The binder covers a surface made mostly of loops on a DUF952 domain-containing protein from a Chloroflexota bacterium. Exposed backbone and several acidic side chains lie there beside hydrophobic leucine, valine and phenylalanine residues.

Target sequence: MFHITTDADWARAQAEGAYSASTRELTLAQVGFVHCAFEEQVAGVANSFFRGVAKLVVLRISIDKLNAEVRYEDLEGGNVLFPHVYGPLNLDAVVAVMALPRGRDGTFTFTVAATS

Starting minibinder, 79 residues: SEHLEQVRRELAELMEDPEGRRRAEEVLERVRRGEISENEAARRLRRLLREFGIMEEPGAYRSAYIKYLVRQAVRRLSQ

Folding the sequences together gives this model.
């Protein structure tokens, strides 16, 4: 399971001992969940929602290590499920911090083959 | 935030229409009464915005901003 965030938000989570953002500028407390994504969704979300945001990283999350409940929900209405984590991300569940590179045309690409 | 302010303006435009306001207020009242969840309310309001031609389907994650605004509105009604 994956989560798109900023380098700054990830650094804050490491200093605080848990990750409590949700998605761009919204916190876990404001929304009630951390908005995550499946591997195949990461590039699409980055290109449609995160364009213009600097210093993005992708957190690879082990569901088996999470303390919080994961729900798979169609909140956006397109018969497309997204994983939502109903609580903070415990840091030991974050198994990799991965780059989110732009291609030559300025679009984000994402593959798990990137080194952890 | 640019996305939050955009969603605020869209919901304000919906509320300017008498039928839009009626349906949106019904959604908020049902959440306040515990009849539907905040997630369901966000989903219904997003659908209303689309039905009234106020919002295109531009991409993922917009419902999170709507949910935040629903949560704030319900908290104010409970004061």

All structures here are predicted, and every binding outcome is computed from them rather than measured.

In the starting model, the binder's third helix meets target Glu73 to Glu76, and its fourth helix runs from that segment across target Leu26, Gln30 and Val31. Its N-terminus lies against target Arg24, Glu25 and Phe49. Each step makes one or more replacements in the template, the best design so far, and is judged against it. Replacements always refer to binder residues.

The first step, Asn39→Gln, lowers predicted affinity. From the third helix, Asn39 hydrogen-bonds to target Glu73 and Tyr86 and rests against Leu75, whereas the glutamine variant cannot be placed reliably on the target. The amide is retained, so its longer reach is a plausible cause.

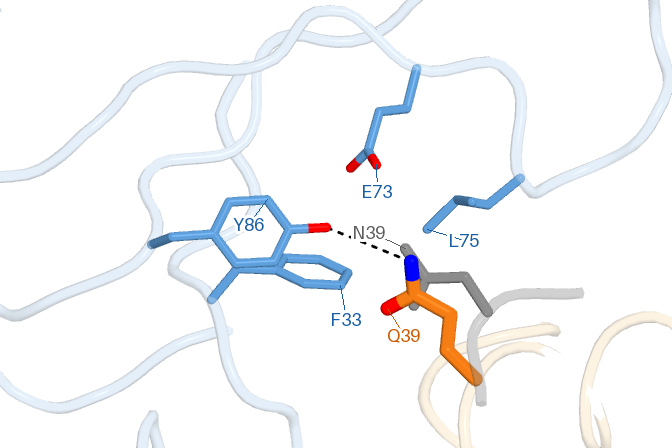
Asn39→Gln, with the old side chain in gray, the new one in orange, and target Phe33, Glu73, Leu75 and Tyr86 in blue. In every panel, a dashed line is a polar contact in that particular model; only those that persist from model to model count as bonds in the text.

With Arg62→Pro, predicted affinity rises. This loop residue, just ahead of the fourth helix, trades a backbone hydrogen bond to target Glu76 for packing against Phe49. Nearby, binder Ala64 and Lys67 gain contact with target Val31 and Phe33, respectively, and binder Tyr65 gains a hydrogen bond to target Glu25, while binder Tyr61 leaves target Thr23 and His35. Proline probably stiffens the loop while offering a nonpolar face to the phenylalanine. The variant becomes the template.

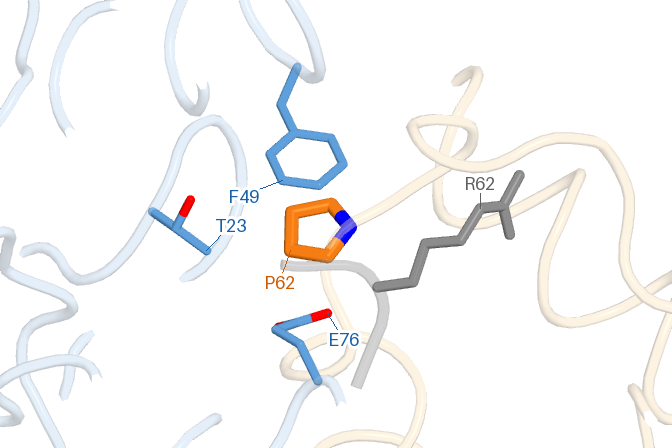
Arg62→Pro beside target Thr23, Phe49 and Glu76.

Ser63→Tyr brings a steep fall in predicted affinity. At the start of the fourth helix, serine hydrogen-bonds to the backbone of target Leu75 and engages Glu76 through both its side chain and its backbone. The variant has no dependable binding mode, suggesting that this close polar fit cannot accommodate a ring.

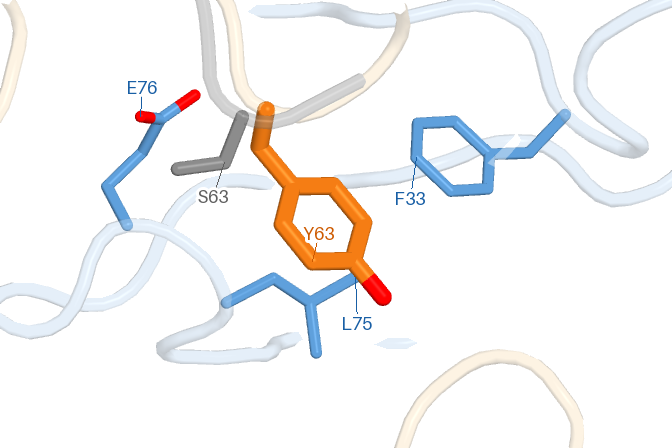
Ser63→Tyr with target Phe33, Leu75 and Glu76.

When His3→Arg, Tyr65→Phe and Lys67→Arg are made together, predicted affinity falls. In the first helix, Arg3 gives up histidine's packing against target Arg24 and Phe49 and puts a positive charge near Arg24. Phe65 still meets target Leu26 but lacks the hydroxyl that bonded to Glu25, and Arg67 keeps the hydrogen bond to target Val31 without the packing there. Charge repulsion and the missing hydroxyl are both credible causes, but their effects cannot be separated.

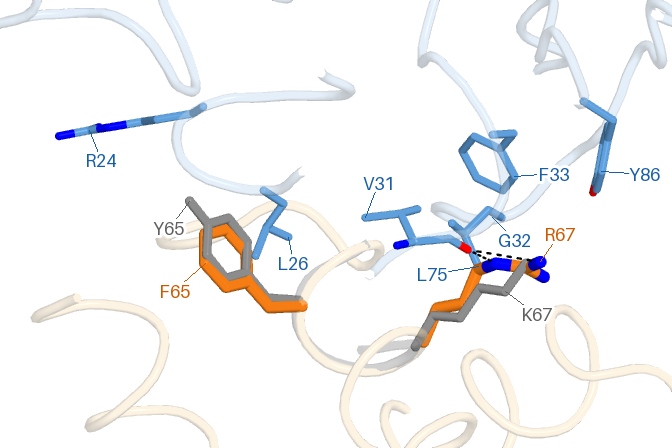
Lys67→Arg and Tyr65→Phe among target residues including Arg24, Leu26, Val31 and Phe33.

The next step combines Arg43→Tyr, Ala64→Arg and Arg71→Gln, and predicted affinity drops sharply. In the template, binder Arg43 hydrogen-bonds to the target backbone at Asp74, binder Arg71 does so at Gln30 and Val31, and binder Ala64 sits against Val31. No convincing complex emerges for the variant. Removing the long hydrogen-bond donors or crowding the alanine site could each be responsible.

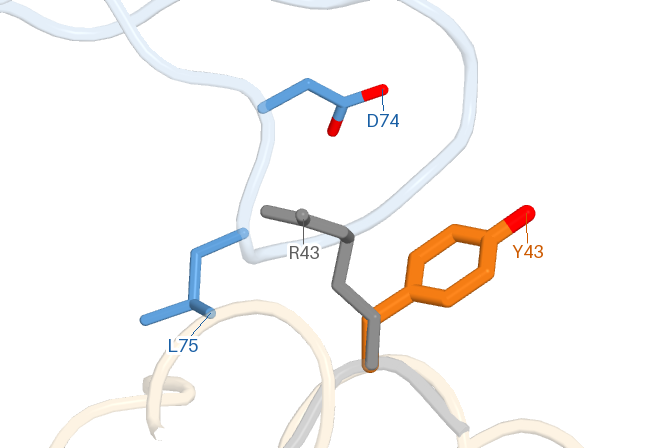
Arg43→Tyr near target Asp74 and Leu75, with the variant superimposed on the template's pose.

Ala42→Gly, Gly59→Phe and Ala64→Ser together cause a large fall in predicted affinity. New contacts do form: Phe59, in the loop, lies against target Phe49 and Glu76, and Ser64 hydrogen-bonds to target Thr23. However, position 42 loses its marginal contact with target Leu75, and binder Ser63 loses its bond to that residue's backbone. Glycine may loosen the third helix here, although no single replacement can be blamed.

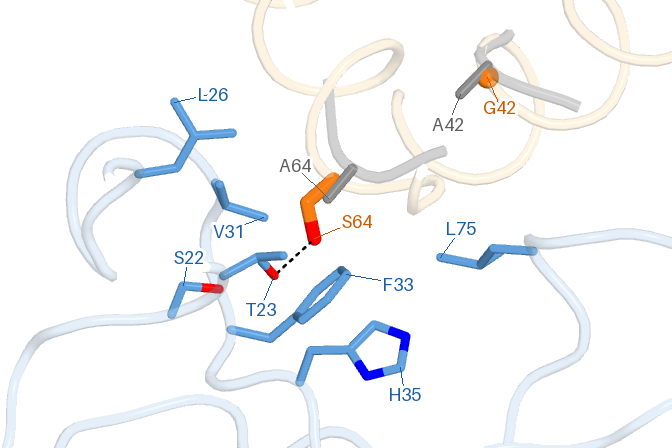
Ala64→Ser and Ala42→Gly with target residues including Thr23, Val31, Phe33 and Leu75.

After His3→Lys, Ala64→Ser and Lys67→His, predicted affinity falls far below the template's. The variant's position on the target is uncertain, so only the former contacts offer clues. Lysine may be repelled by target Arg24, and histidine may be too short to reach the target Val31 backbone as Lys67 does. The serine could also contribute.

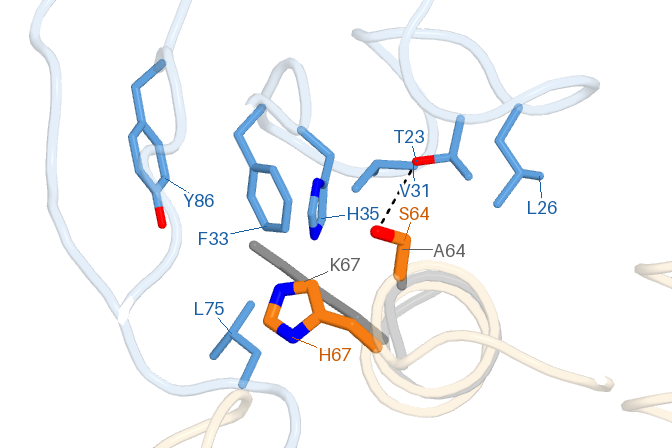
Ala64→Ser and Lys67→His with target residues including Thr23, Val31 and Phe33.

His3→Met, Gln6→Arg and Gly59→Lys jointly raise predicted affinity. Met3 preserves the packing against target Arg24 and Phe49 with a flexible, uncharged side chain. Position 6 has no persistent target contact before or after, and Lys59, like the glycine, only grazes target Ser48 and Phe49. Binder Ser63 gains packing against target Glu76. Added positive charge may suit this acidic surface, but the credit belongs to the set, and all three replacements enter the template.

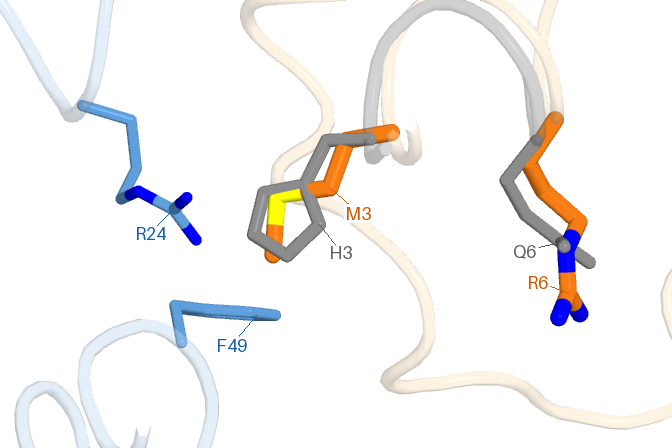
His3→Met and Gln6→Arg, shown with target Arg24 and Phe49.

Ala64→Thr leaves predicted affinity essentially unchanged. Threonine maintains the contact with target Val31, reaches Phe33 and hydrogen-bonds to Thr23. The cost of burying a hydroxyl, or of placing a β-branched residue in a helix, may cancel these gains. The template keeps alanine.

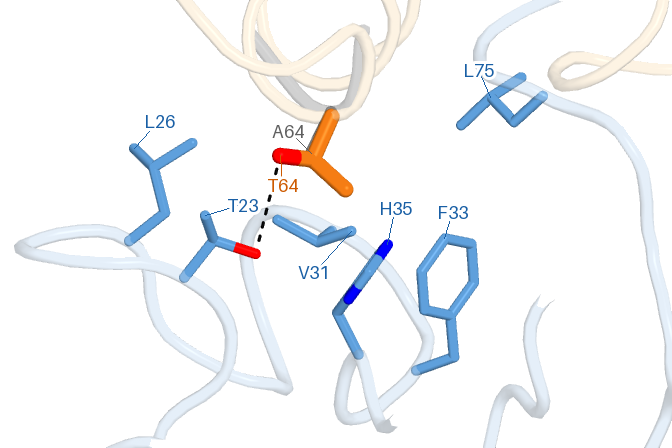
Ala64→Thr among target residues including Thr23, Val31 and Phe33.

With Tyr65→Trp, predicted affinity falls. The indole still lies against target Glu25 and Leu26, but the hydrogen bond to Glu25 disappears and binder Ala64 parts from target Val31. A larger aromatic surface apparently does not make up for a well-placed hydroxyl.

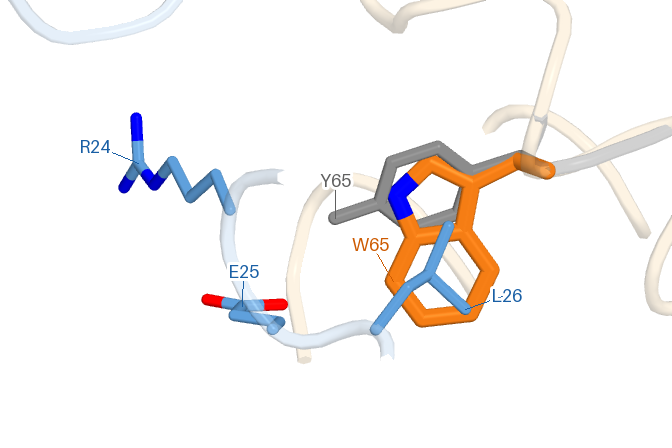
Tyr65→Trp beside target Arg24, Glu25 and Leu26.

Combining Lys59→Phe, Tyr65→His and Arg71→Phe sends predicted affinity sharply down. The modelling does not settle on a trustworthy arrangement for this variant. Phenylalanine cannot reproduce the hydrogen bonds from binder Arg71 to the backbone of target Ala29 and Gln30, and histidine may not reach target Glu25, but this step does not apportion the loss.

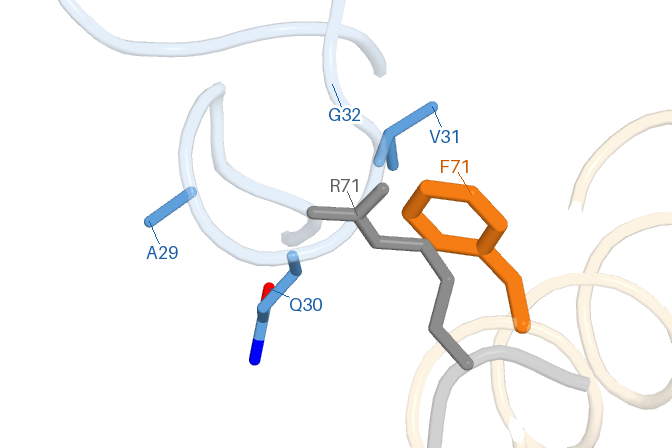
Arg71→Phe near target Ala29, Gln30, Val31 and Gly32, with the variant overlaid on the template's pose.

Tyr65→His on its own produces a large fall in predicted affinity. Histidine stays against target Leu26 and hydrogen-bonds to the Arg24 backbone, but loses both the bond and the packing with Glu25. Binder Ser63 also loses its packing against target Glu76. This replacement could therefore account for much of the preceding result, and it supports the inference that tyrosine's reach to target Glu25 matters.

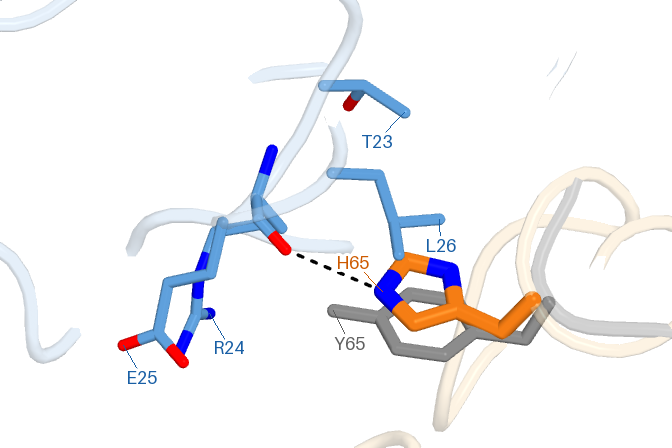
Tyr65→His with target Thr23, Arg24, Glu25 and Leu26.

At the N-terminus, Ser1→Glu lowers predicted affinity. Serine nestles against target Glu25 and hydrogen-bonds to it, whereas glutamate holds on only through its own backbone. Repulsion between the neighbouring carboxylates is a likely explanation.

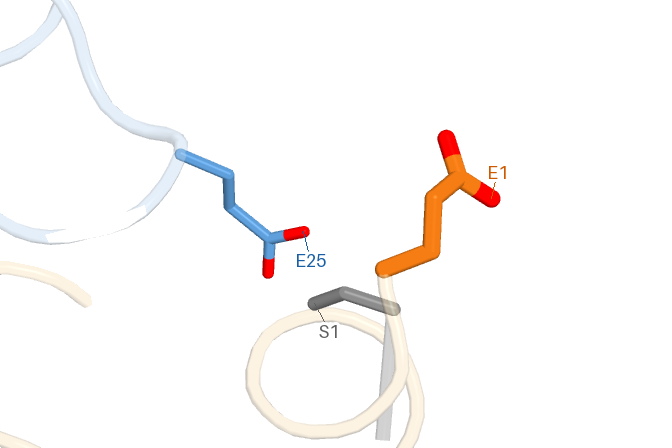
Ser1→Glu next to target Glu25.

In the third helix, Ala41→Gly raises predicted affinity. Neither residue makes lasting contact with the target. Elsewhere, binder Tyr65 gains packing against target Arg24, and binder Arg71 gains a hydrogen bond to the target Val31 backbone. A small shift between the helices is possible, but local contacts do not explain the result. Gly41 is carried into the template.

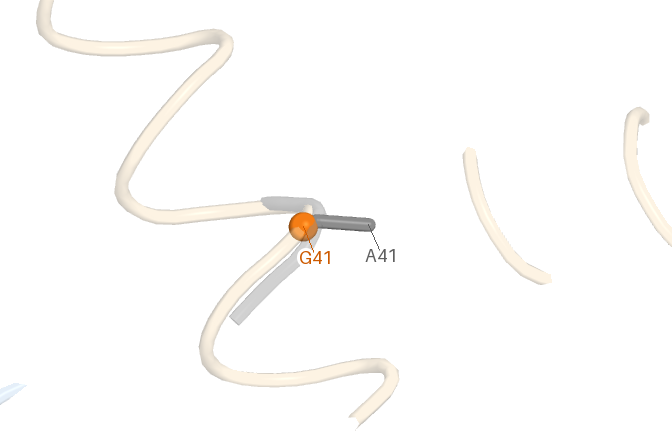
Ala41→Gly, with no target residue near enough to be shown.

Following Arg71→Tyr, predicted affinity falls steeply. From the fourth helix, arginine hydrogen-bonds to the backbone of target Ala29, Gln30 and Val31 and lies along the latter two, while tyrosine merely brushes Gln30. This short helical turn seems to call for a long side chain that can donate to several carbonyls at once.

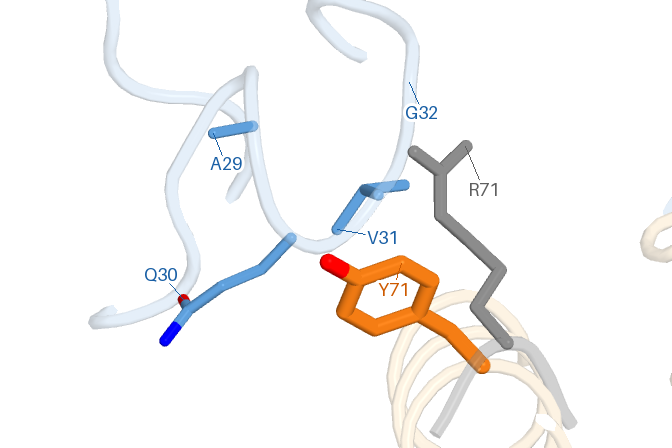
Arg71→Tyr beside target Ala29, Gln30, Val31 and Gly32.

Arg46→Ile lowers predicted affinity by a wide margin. Isoleucine, in the third helix, still touches target Glu76 but cannot supply arginine's hydrogen bond to the Leu75 backbone. Other contacts of the current template go too: the salt bridge from binder Lys59 to target Glu76, the packing of binder Pro62 against target Thr23, and the bond from binder Ser63 to target Leu75. Although binder Tyr65 picks up contacts with target Thr23 and Arg24, the pattern suggests that Arg46 helps hold the surrounding network in place.

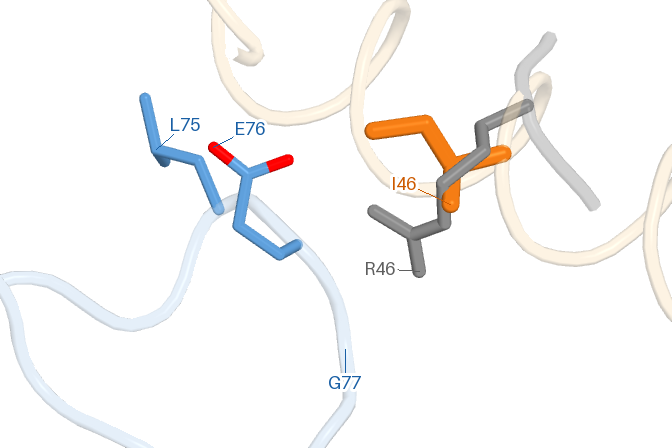
Arg46→Ile with target Leu75, Glu76 and Gly77.

With Asn39→Asp, predicted affinity falls heavily. Aspartate has nearly the shape of asparagine, yet the variant yields no reliable docked structure. It replaces a hydrogen-bond donor with a negative charge where the template meets target Glu73, which probably turns an attraction into a repulsion. Taken with the glutamine result, this suggests that both length and a neutral amide matter here.

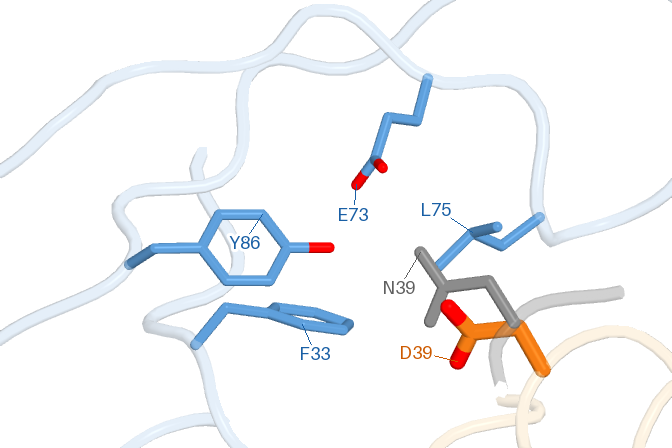
Asn39→Asp with target Phe33, Glu73, Leu75 and Tyr86.

The best design overall carries His3→Met, Gln6→Arg, Ala41→Gly, Gly59→Lys and Arg62→Pro. Its predicted affinity is far above that of the starting design, and its interface is modelled with confidence.

Final sequence: SEMLERVRRELAELMEDPEGRRRAEEVLERVRRGEISENEGARRLRRLLREFGIMEEPKAYPSAYIKYLVRQAVRRLSQ

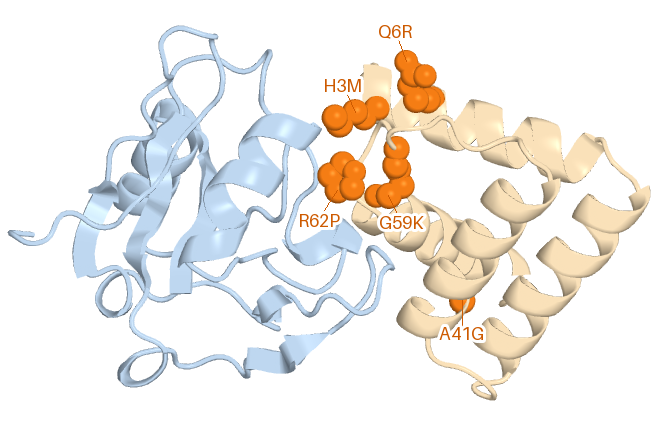
The whole final complex, with the target in pale blue, the binder in pale orange and the side chains that differ from the start as orange spheres.

Against this target, the predictions favor a binder that donates hydrogen bonds to exposed backbone and acidic side chains. Long arginines suit binder positions 46 and 71, where they reach the target backbone at Leu75 and at Ala29 to Val31. Position 63 favors a small serine against target Leu75 and Glu76, position 39 an asparagine for target Glu73 and Tyr86, and positions 65 and 1 a tyrosine and a serine for target Glu25. Binder Arg43 and Lys67 also bond to the target backbone, although neither is tested alone. Around target Phe49, the models favor proline at 62 and, less certainly, an uncharged residue such as methionine at 3. Position 64 accepts alanine or threonine, lysine at 59 can pair with target Glu76, and glycine at 41 appears to help indirectly.

The predictions disfavor acidic residues facing target Glu25 or Glu73, a bulky ring at 63, other aromatics in place of Tyr65, and aromatic or aliphatic substitutes for the arginines at 71 and 46, respectively. Positive charge at position 3, beside target Arg24, is also suspect, though seen only in combinations. Extra contacts do not by themselves raise predicted affinity, and the favored designs keep the central hydrogen bonds intact.